Side-chain swaps in a nanobody against a Pseudonocardiaceae peptidase

The target is a peptidase MA superfamily protein from Pseudonocardiaceae, possibly a single domain of it: MTLVLAFPSIAATTCPRCYGLVPVEDGLYAEPDVSDVDRQRLVSLYREANQRVTDFYGERRGRPIVLACSTPECYSRVGGGGERGVAVLGRAVMLSPRGLDPVIAAHELSHTELHARLGSGQVPQWFDEGLAVLVADDPRFLLPRTSPDRCRTDTQEPLPQTLDEWLRAASADEQMYGKAACRVHRWAAAHGGPRAVVDLLDRLSRGERFTG

The starting nanobody, numbered sequentially along the chain like the target: QVQLVESGGGSVQAGGSLRLSCAASGSTLFINVMGWFRQAPGKEREGVAALHTDTGKTYYADSVKGRFTVSLDNAKNTVYLQMNSLKPEDTALYYCAADNKYGYDRLSESDYFYWGQGTQVTVSA

The two are predicted to dock like this:
Amino acid sequence: MTLVLAFPSIAATTCPRCYGLVPVEDGLYAEPDVSDVDRQRLVSLYREANQRVTDFYGERRGRPIVLACSTPECYSRVGGGGERGVAVLGRAVMLSPRGLDPVIAAHELSHTELHARLGSGQVPQWFDEGLAVLVADDPRFLLPRTSPDRCRTDTQEPLPQTLDEWLRAASADEQMYGKAACRVHRWAAAHGGPRAVVDLLDRLSRGERFTG
Amino acid sequence: QVQLVESGGGSVQAGGSLRLSCAASGSTLFINVMGWFRQAPGKEREGVAALHTDTGKTYYADSVKGRFTVSLDNAKNTVYLQMNSLKPEDTALYYCAADNKYGYDRLSESDYFYWGQGTQVTVSA
């Protein structure tokens, strides 16, 4: 059972203005009192994050909104916790002050795009998270795109299947994101890159079972 | 708005040591990386050292590896550059820089939004 803190997040992502957030750009909401300089940086990170998702997936199927909090009080008010960012109901993103970064934002936006493409289809949690790292081009867990093998960490052990298993494993092993990203990267590289991933998601959305 | 103030520059003989400081003030919520750059007369500004403020991961230019150490005092929002075994070719104006973006190579000046005014380091033979 998920913590009750999710109720404020559902309300805030449904009505950002009810929680004191104002539109800054189409799909982006922030506190009204951020400076002009900080506002420009929020718009820049939002556009960069969306560009990373579009570069991987191509034409977007999701239309997520993003709530960007520049203060811990804002993030707590919308139902956020200790994480840097979170995707809510697969169609909205909340970013904490520590998550105001194009890599973190792209990671969460990947979840929303994946969900939009899957419809009623399903993937293991490790695939969802590993794909998000790959889409974000996260330098903490991947080597540069110029590397033929982008894995920093590899494992032959089974990876977490459910959200609960993922949360426990990732909190206990700081390399978990890298392990998941490596497995997704190698699958994609062997099957034709991002296009192969998009084709897989389309097949899963039509009822094919995940086997990767 | 973030302000960066460098200090600790000066003159030293070759083989000597200096420690530069860079204090960040204002909003630091967008600061995930801090770095040091230098510009010698007639040359382009080049990256020297950098670190991620949350993980402590560091990066160094090849020309300073083993001689320079970058470190962070989280309590004071201050990054340091310890410069040992200084050479005349280390003579330059040293700049502190900061940004929010994670990246593979944090030694490019285009990676940074906030910049200090610089502090002079002069190494005599």

Every structure and outcome here is a computed view of the interface, and none is a laboratory measurement.

The first variant is Phe113→Gln in the nanobody's CDR3, where the ring rests against the target's Val37 and Arg41. It is predicted to bind more weakly than the starting design, which remains the baseline. The variant cannot be placed reliably, but a flexible polar amide is probably a poor substitute for a flat ring on that stretch of helix.

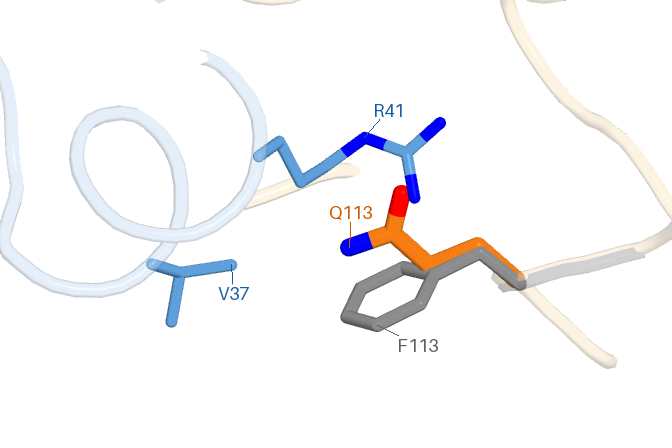
Phe113→Gln overlaid on the earlier pose beside target Val37 and Arg41, with the old side chain gray, the new one orange and target residues blue. Here and below, any dashes link polar atoms that lie close in one sampled model; the discussion ignores those that don't recur across predictions.

Next, Leu29→Ile in CDR1 comes together with Gly103→Leu in CDR3. Leu29 leans on the target's Pro97, while Gly103 only grazes its Pro139. The pair scores below the baseline and is dropped. With two swaps and no dependable pose, neither can be singled out.

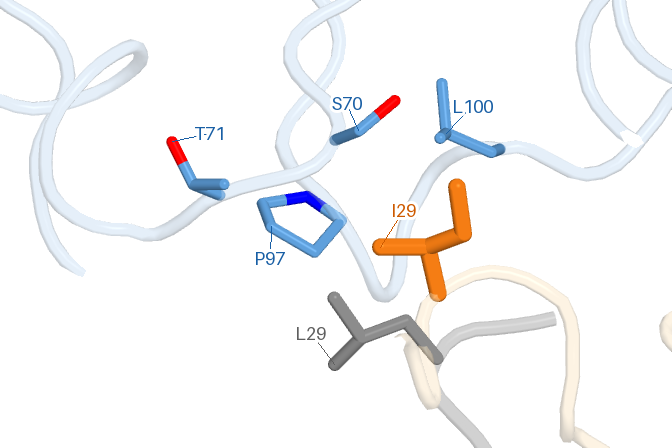
Leu29→Ile with target Ser70, Thr71, Pro97 and Leu100.

His52→Tyr changes a CDR2 residue that makes no lasting contact with the target. Predicted binding is stronger, and this becomes the baseline. The tyrosine finds no steady partner either. Elsewhere, the nanobody's Phe30 picks up target Pro97, and its Asn100 loses a hydrogen bond to Arg41. The effect may be indirect, since these contacts do not really explain it.

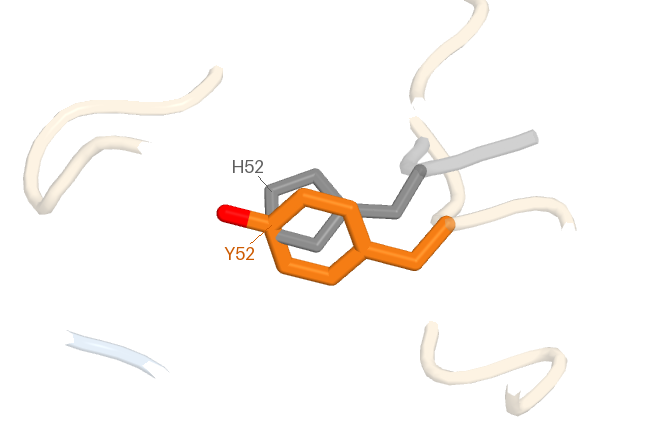
His52→Tyr, with no target residue close enough to draw.

On that background, Asn32→Lys in CDR1 is combined with Gly103→Leu. Asn32 just brushes the target's Arg84 and Arg98, and Gly103 brushes Pro139. The modelled interaction gets stronger, so both swaps are carried forward. Lys32 hydrogen-bonds to the backbone of Arg98 and lies against Asp101, while Leu103 still hardly reaches Pro139. The pose also shifts. The nanobody's Leu29 gains target Leu100, and Phe30 gives up Pro97 and settles against Asp38 and Arg41. Asp99 loses its salt bridge to Arg41, and Asn100 its hydrogen bond to the Leu100 backbone.

Lysine plausibly suits a site with a backbone carbonyl and an acid nearby, although the credit cannot be divided between the swaps. Leu103 is evidently tolerated here, which casts some suspicion on Ile29 in the earlier pair.

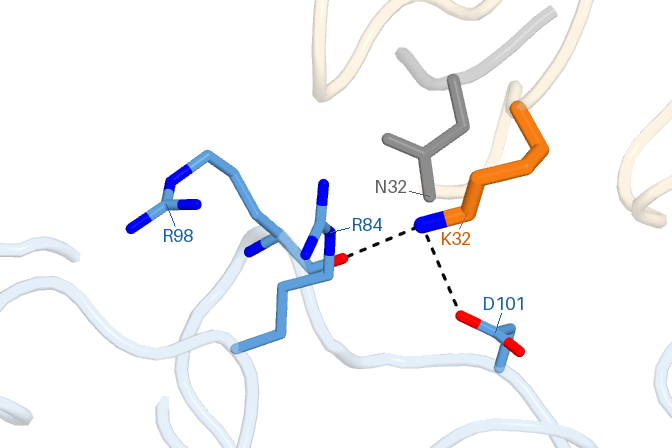
Asn32→Lys with target Arg84, Arg98 and Asp101.

Phe30→Trp enlarges a CDR1 ring that now sits among the target's Asp38, Arg41, Leu42, Leu45 and Leu100. Predicted binding is essentially unchanged, and Phe30 stays. The indole keeps those neighbors and adds a hydrogen bond to Asp38. However, the nanobody's Ser27 loses its own bond to Asp38, and Leu29 comes away from Ser70 and Leu100, so gains and losses may cancel.

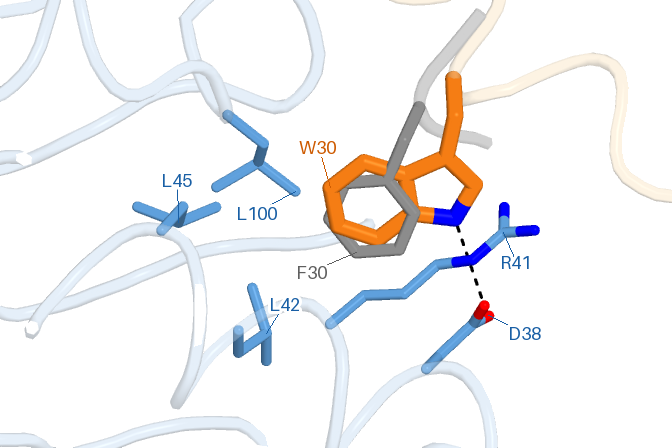
Phe30→Trp among target Asp38, Arg41, Leu42, Leu45 and Leu100.

Tyr102→Lys and Tyr104→Glu replace two CDR3 rings at once. Tyr102 lies against the target's Asp101, Val103, Ile104, Pro139 and Arg140. Tyr104 covers Pro139, Leu142, Leu143 and Pro144, and hydrogen-bonds to Asp137 and, through the backbone, to Arg152. This variant is predicted to bind far more weakly and is discarded. No trustworthy pose emerges. Putting charges on largely nonpolar surfaces is the likely problem, though each swap's share is unknown.

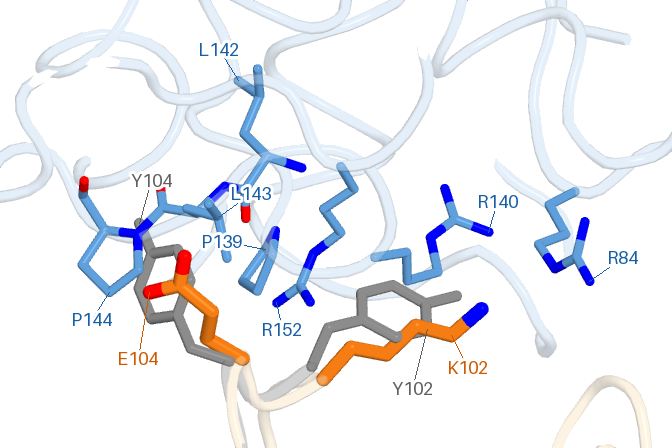
Tyr102→Lys and Tyr104→Glu overlaid on the earlier pose, with target Arg84, Pro139, Arg140, Leu142, Leu143, Pro144 and Arg152.

Asp99→Ala removes a CDR3 acid that has had no steady target partner since the pose shifted. The variant scores level with the baseline, which is retained. Alanine makes no lasting contact either, consistent with the old salt bridge no longer mattering in this arrangement.

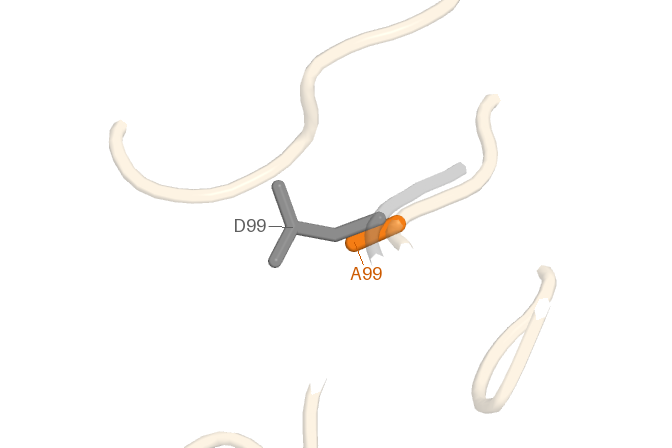
Asp99→Ala, with no target residue within drawing distance.

Leu103→Ile is then paired with Tyr104→Asp. The leucine skims target Pro139, while the tyrosine spans the patch from Pro139 to Pro144 and bonds to Asp137 and Arg152. Together they are predicted to impair binding severely, and neither is kept. Ile103 skims Pro139 as before, but Asp104 holds only Pro144 and loses both hydrogen bonds. A short acid seems ill suited to a hydrophobic patch beside Asp137, although a cost from isoleucine cannot be excluded.

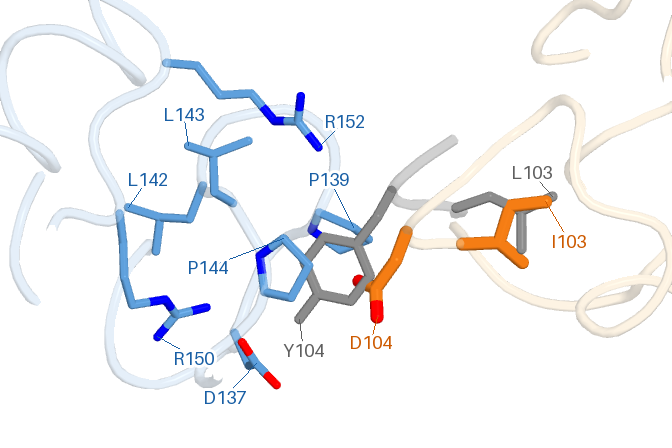
Leu103→Ile and Tyr104→Asp with target Asp137, Pro139, Leu142, Leu143, Pro144, Arg150 and Arg152.

Arg106→Leu takes away a CDR3 positive charge that sits close to the target's own Arg152. The modelled interaction is about as strong as before, so the baseline stands. Leucine has no steady contact. Perhaps the repulsion was minor, as it can be between flexible side chains in water.

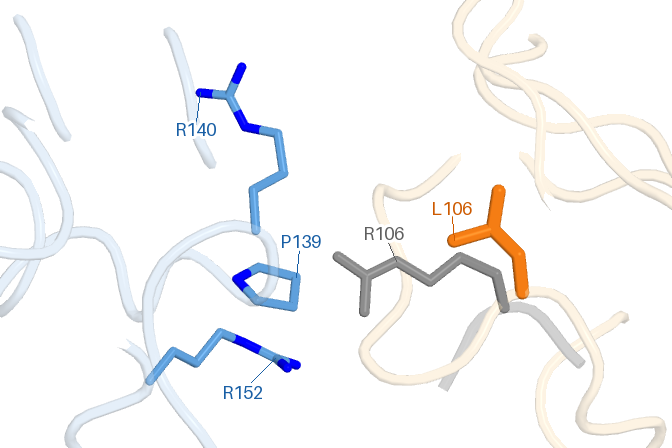
Arg106→Leu near target Pro139, Arg140 and Arg152.

Lys32→Leu alters the residue that bonds to the target's Arg98 backbone and rests on Asp101. Predicted binding is weaker, and lysine stays. Leucine still touches Asp101 but cannot make the hydrogen bond. Other contacts go too: the nanobody's Ser27 with Asp38, Leu29 with Ser70, and Asp54 with Arg98. This suggests that the lysine's amino group helps seat the surrounding loops in a way that bulk alone does not.

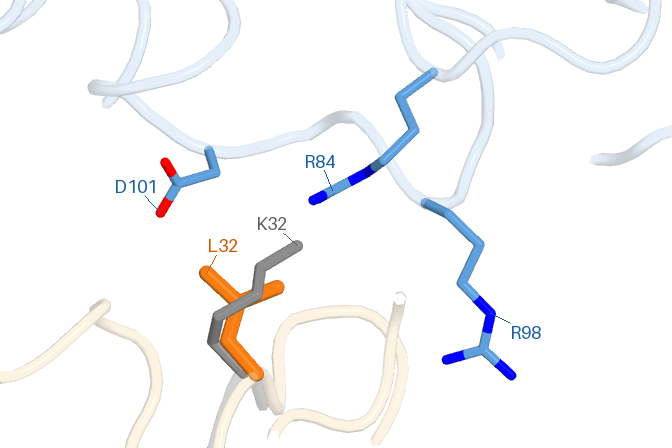
Lys32→Leu with target Arg84, Arg98 and Asp101.

Phe30→Tyr adds a hydroxyl to the ring lodged between the target's Asp38, Arg41, Leu42, Leu45 and Leu100. It scores far below the baseline and is set aside. The pose is too uncertain to read. Since tryptophan fits, size alone is an unlikely cause, and a polar group at the ring's tip may be unwelcome among the leucines.

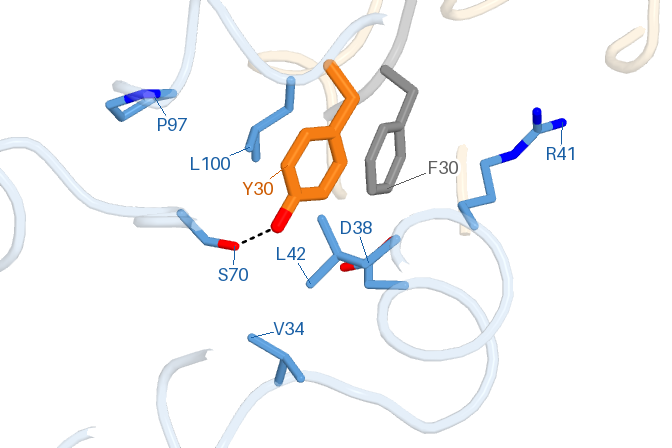
Phe30→Tyr with target Val34, Asp38, Arg41, Leu42, Ser70, Pro97 and Leu100.

Tyr104→Leu swaps the ring that covers the target's Pro139, Leu142, Leu143 and Pro144 and bonds to Asp137. Predicted binding holds about steady, and the baseline keeps its tyrosine. Leucine retains both prolines and the backbone hydrogen bond to Arg152, while losing Asp137, Leu142 and Leu143. Set beside the variants with acids here, this suggests that nonpolar cover of the prolines matters more than the ring or its hydroxyl.

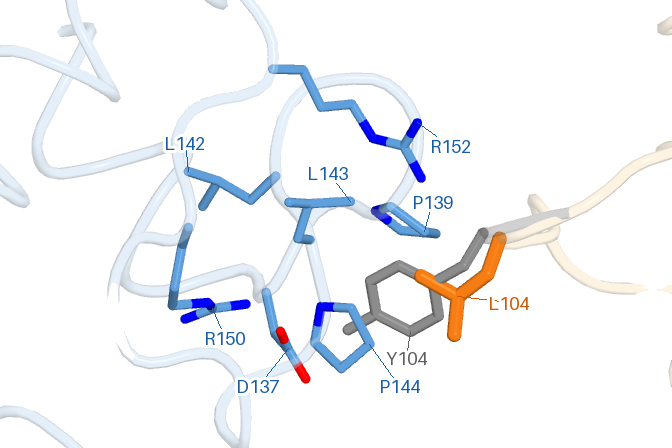
Tyr104→Leu with target Asp137, Pro139, Leu142, Leu143, Pro144, Arg150 and Arg152.

Phe30→Leu puts a smaller, aliphatic side chain where the ring meets the target's Asp38, Arg41 and nearby leucines. The modelled interaction gets much weaker, with no reliable placement, and the swap is dropped. Hydrophobicity alone appears insufficient, and the site probably needs the broad face that phenylalanine and tryptophan provide.

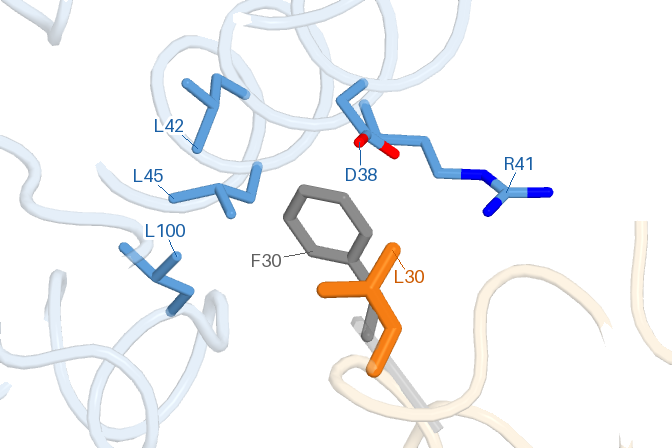
Phe30→Leu among target Asp38, Arg41, Leu42, Leu45 and Leu100.

Leu103→Arg introduces a charge at a position that only grazes target Pro139. The variant is predicted to bind much more weakly, so leucine remains. Arginine grazes the same proline, and the nanobody's Ser27 loses its bond to Asp38. That hardly explains so large a drop, though the target's nearby Arg140 might disfavor added positive charge.

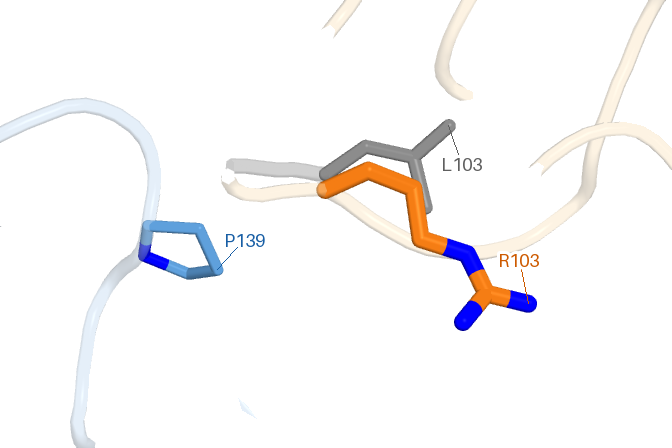
Leu103→Arg beside target Pro139.

Lys101→Gly removes a CDR3 side chain that paired with the target's Glu48 in the starting design but has no steady contact in the baseline. The swap is predicted to improve binding and is kept. Glycine makes only a glancing contact with target Asp101, too little to account for the gain. Extra backbone freedom may help the neighboring Tyr102 settle.

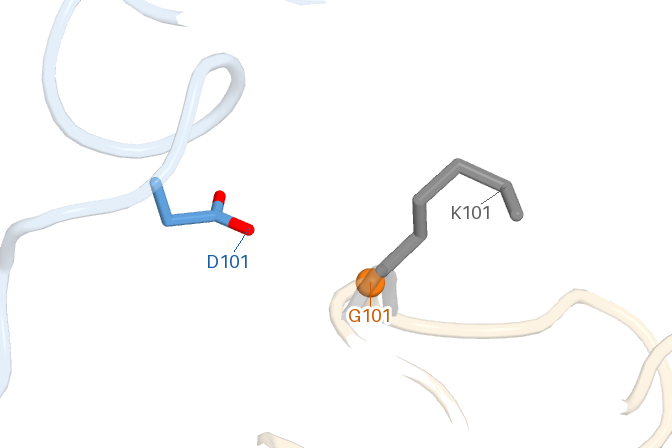
Lys101→Gly beside target Asp101.

That variant is the best of the run, carrying Asn32→Lys, His52→Tyr, Lys101→Gly and Gly103→Leu. It scores far above the start, though its predicted interface is only moderately confident. In this model, Tyr52 does reach the target's Arg140, and the nanobody's Asp54 and Lys57 form salt bridges with Arg84 and Glu174.

Its sequence is: QVQLVESGGGSVQAGGSLRLSCAASGSTLFIKVMGWFRQAPGKEREGVAALYTDTGKTYYADSVKGRFTVSLDNAKNTVYLQMNSLKPEDTALYYCAADNGYLYDRLSESDYFYWGQGTQVTVSA

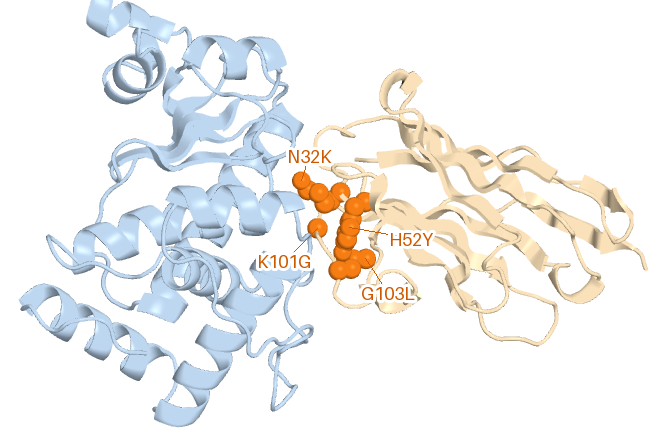
The final complex, with the target pale blue, the nanobody pale orange and side chains that differ from the start as orange spheres.

For this target, the predictions favor phenylalanine or tryptophan at nanobody position 30, against the target's Asp38 to Leu45 helix and Leu100, and lysine at 32, reaching the Arg98 backbone beside Asp101. In CDR3 they favor tyrosine or leucine at 104 over Pro139 and Pro144, along with the broadly contacting Tyr102, which was never changed alone. Tyrosine at 52, glycine at 101 and leucine at 103 belong to the favored set for less clear reasons, while 99 and 106 seem permissive. The predictions argue against tyrosine or leucine at 30, leucine at 32, arginine at 103 and, at least in the starting pose, glutamine at 113. On the evidence of paired swaps, they also discourage charged replacements for the tyrosines at 102 and 104.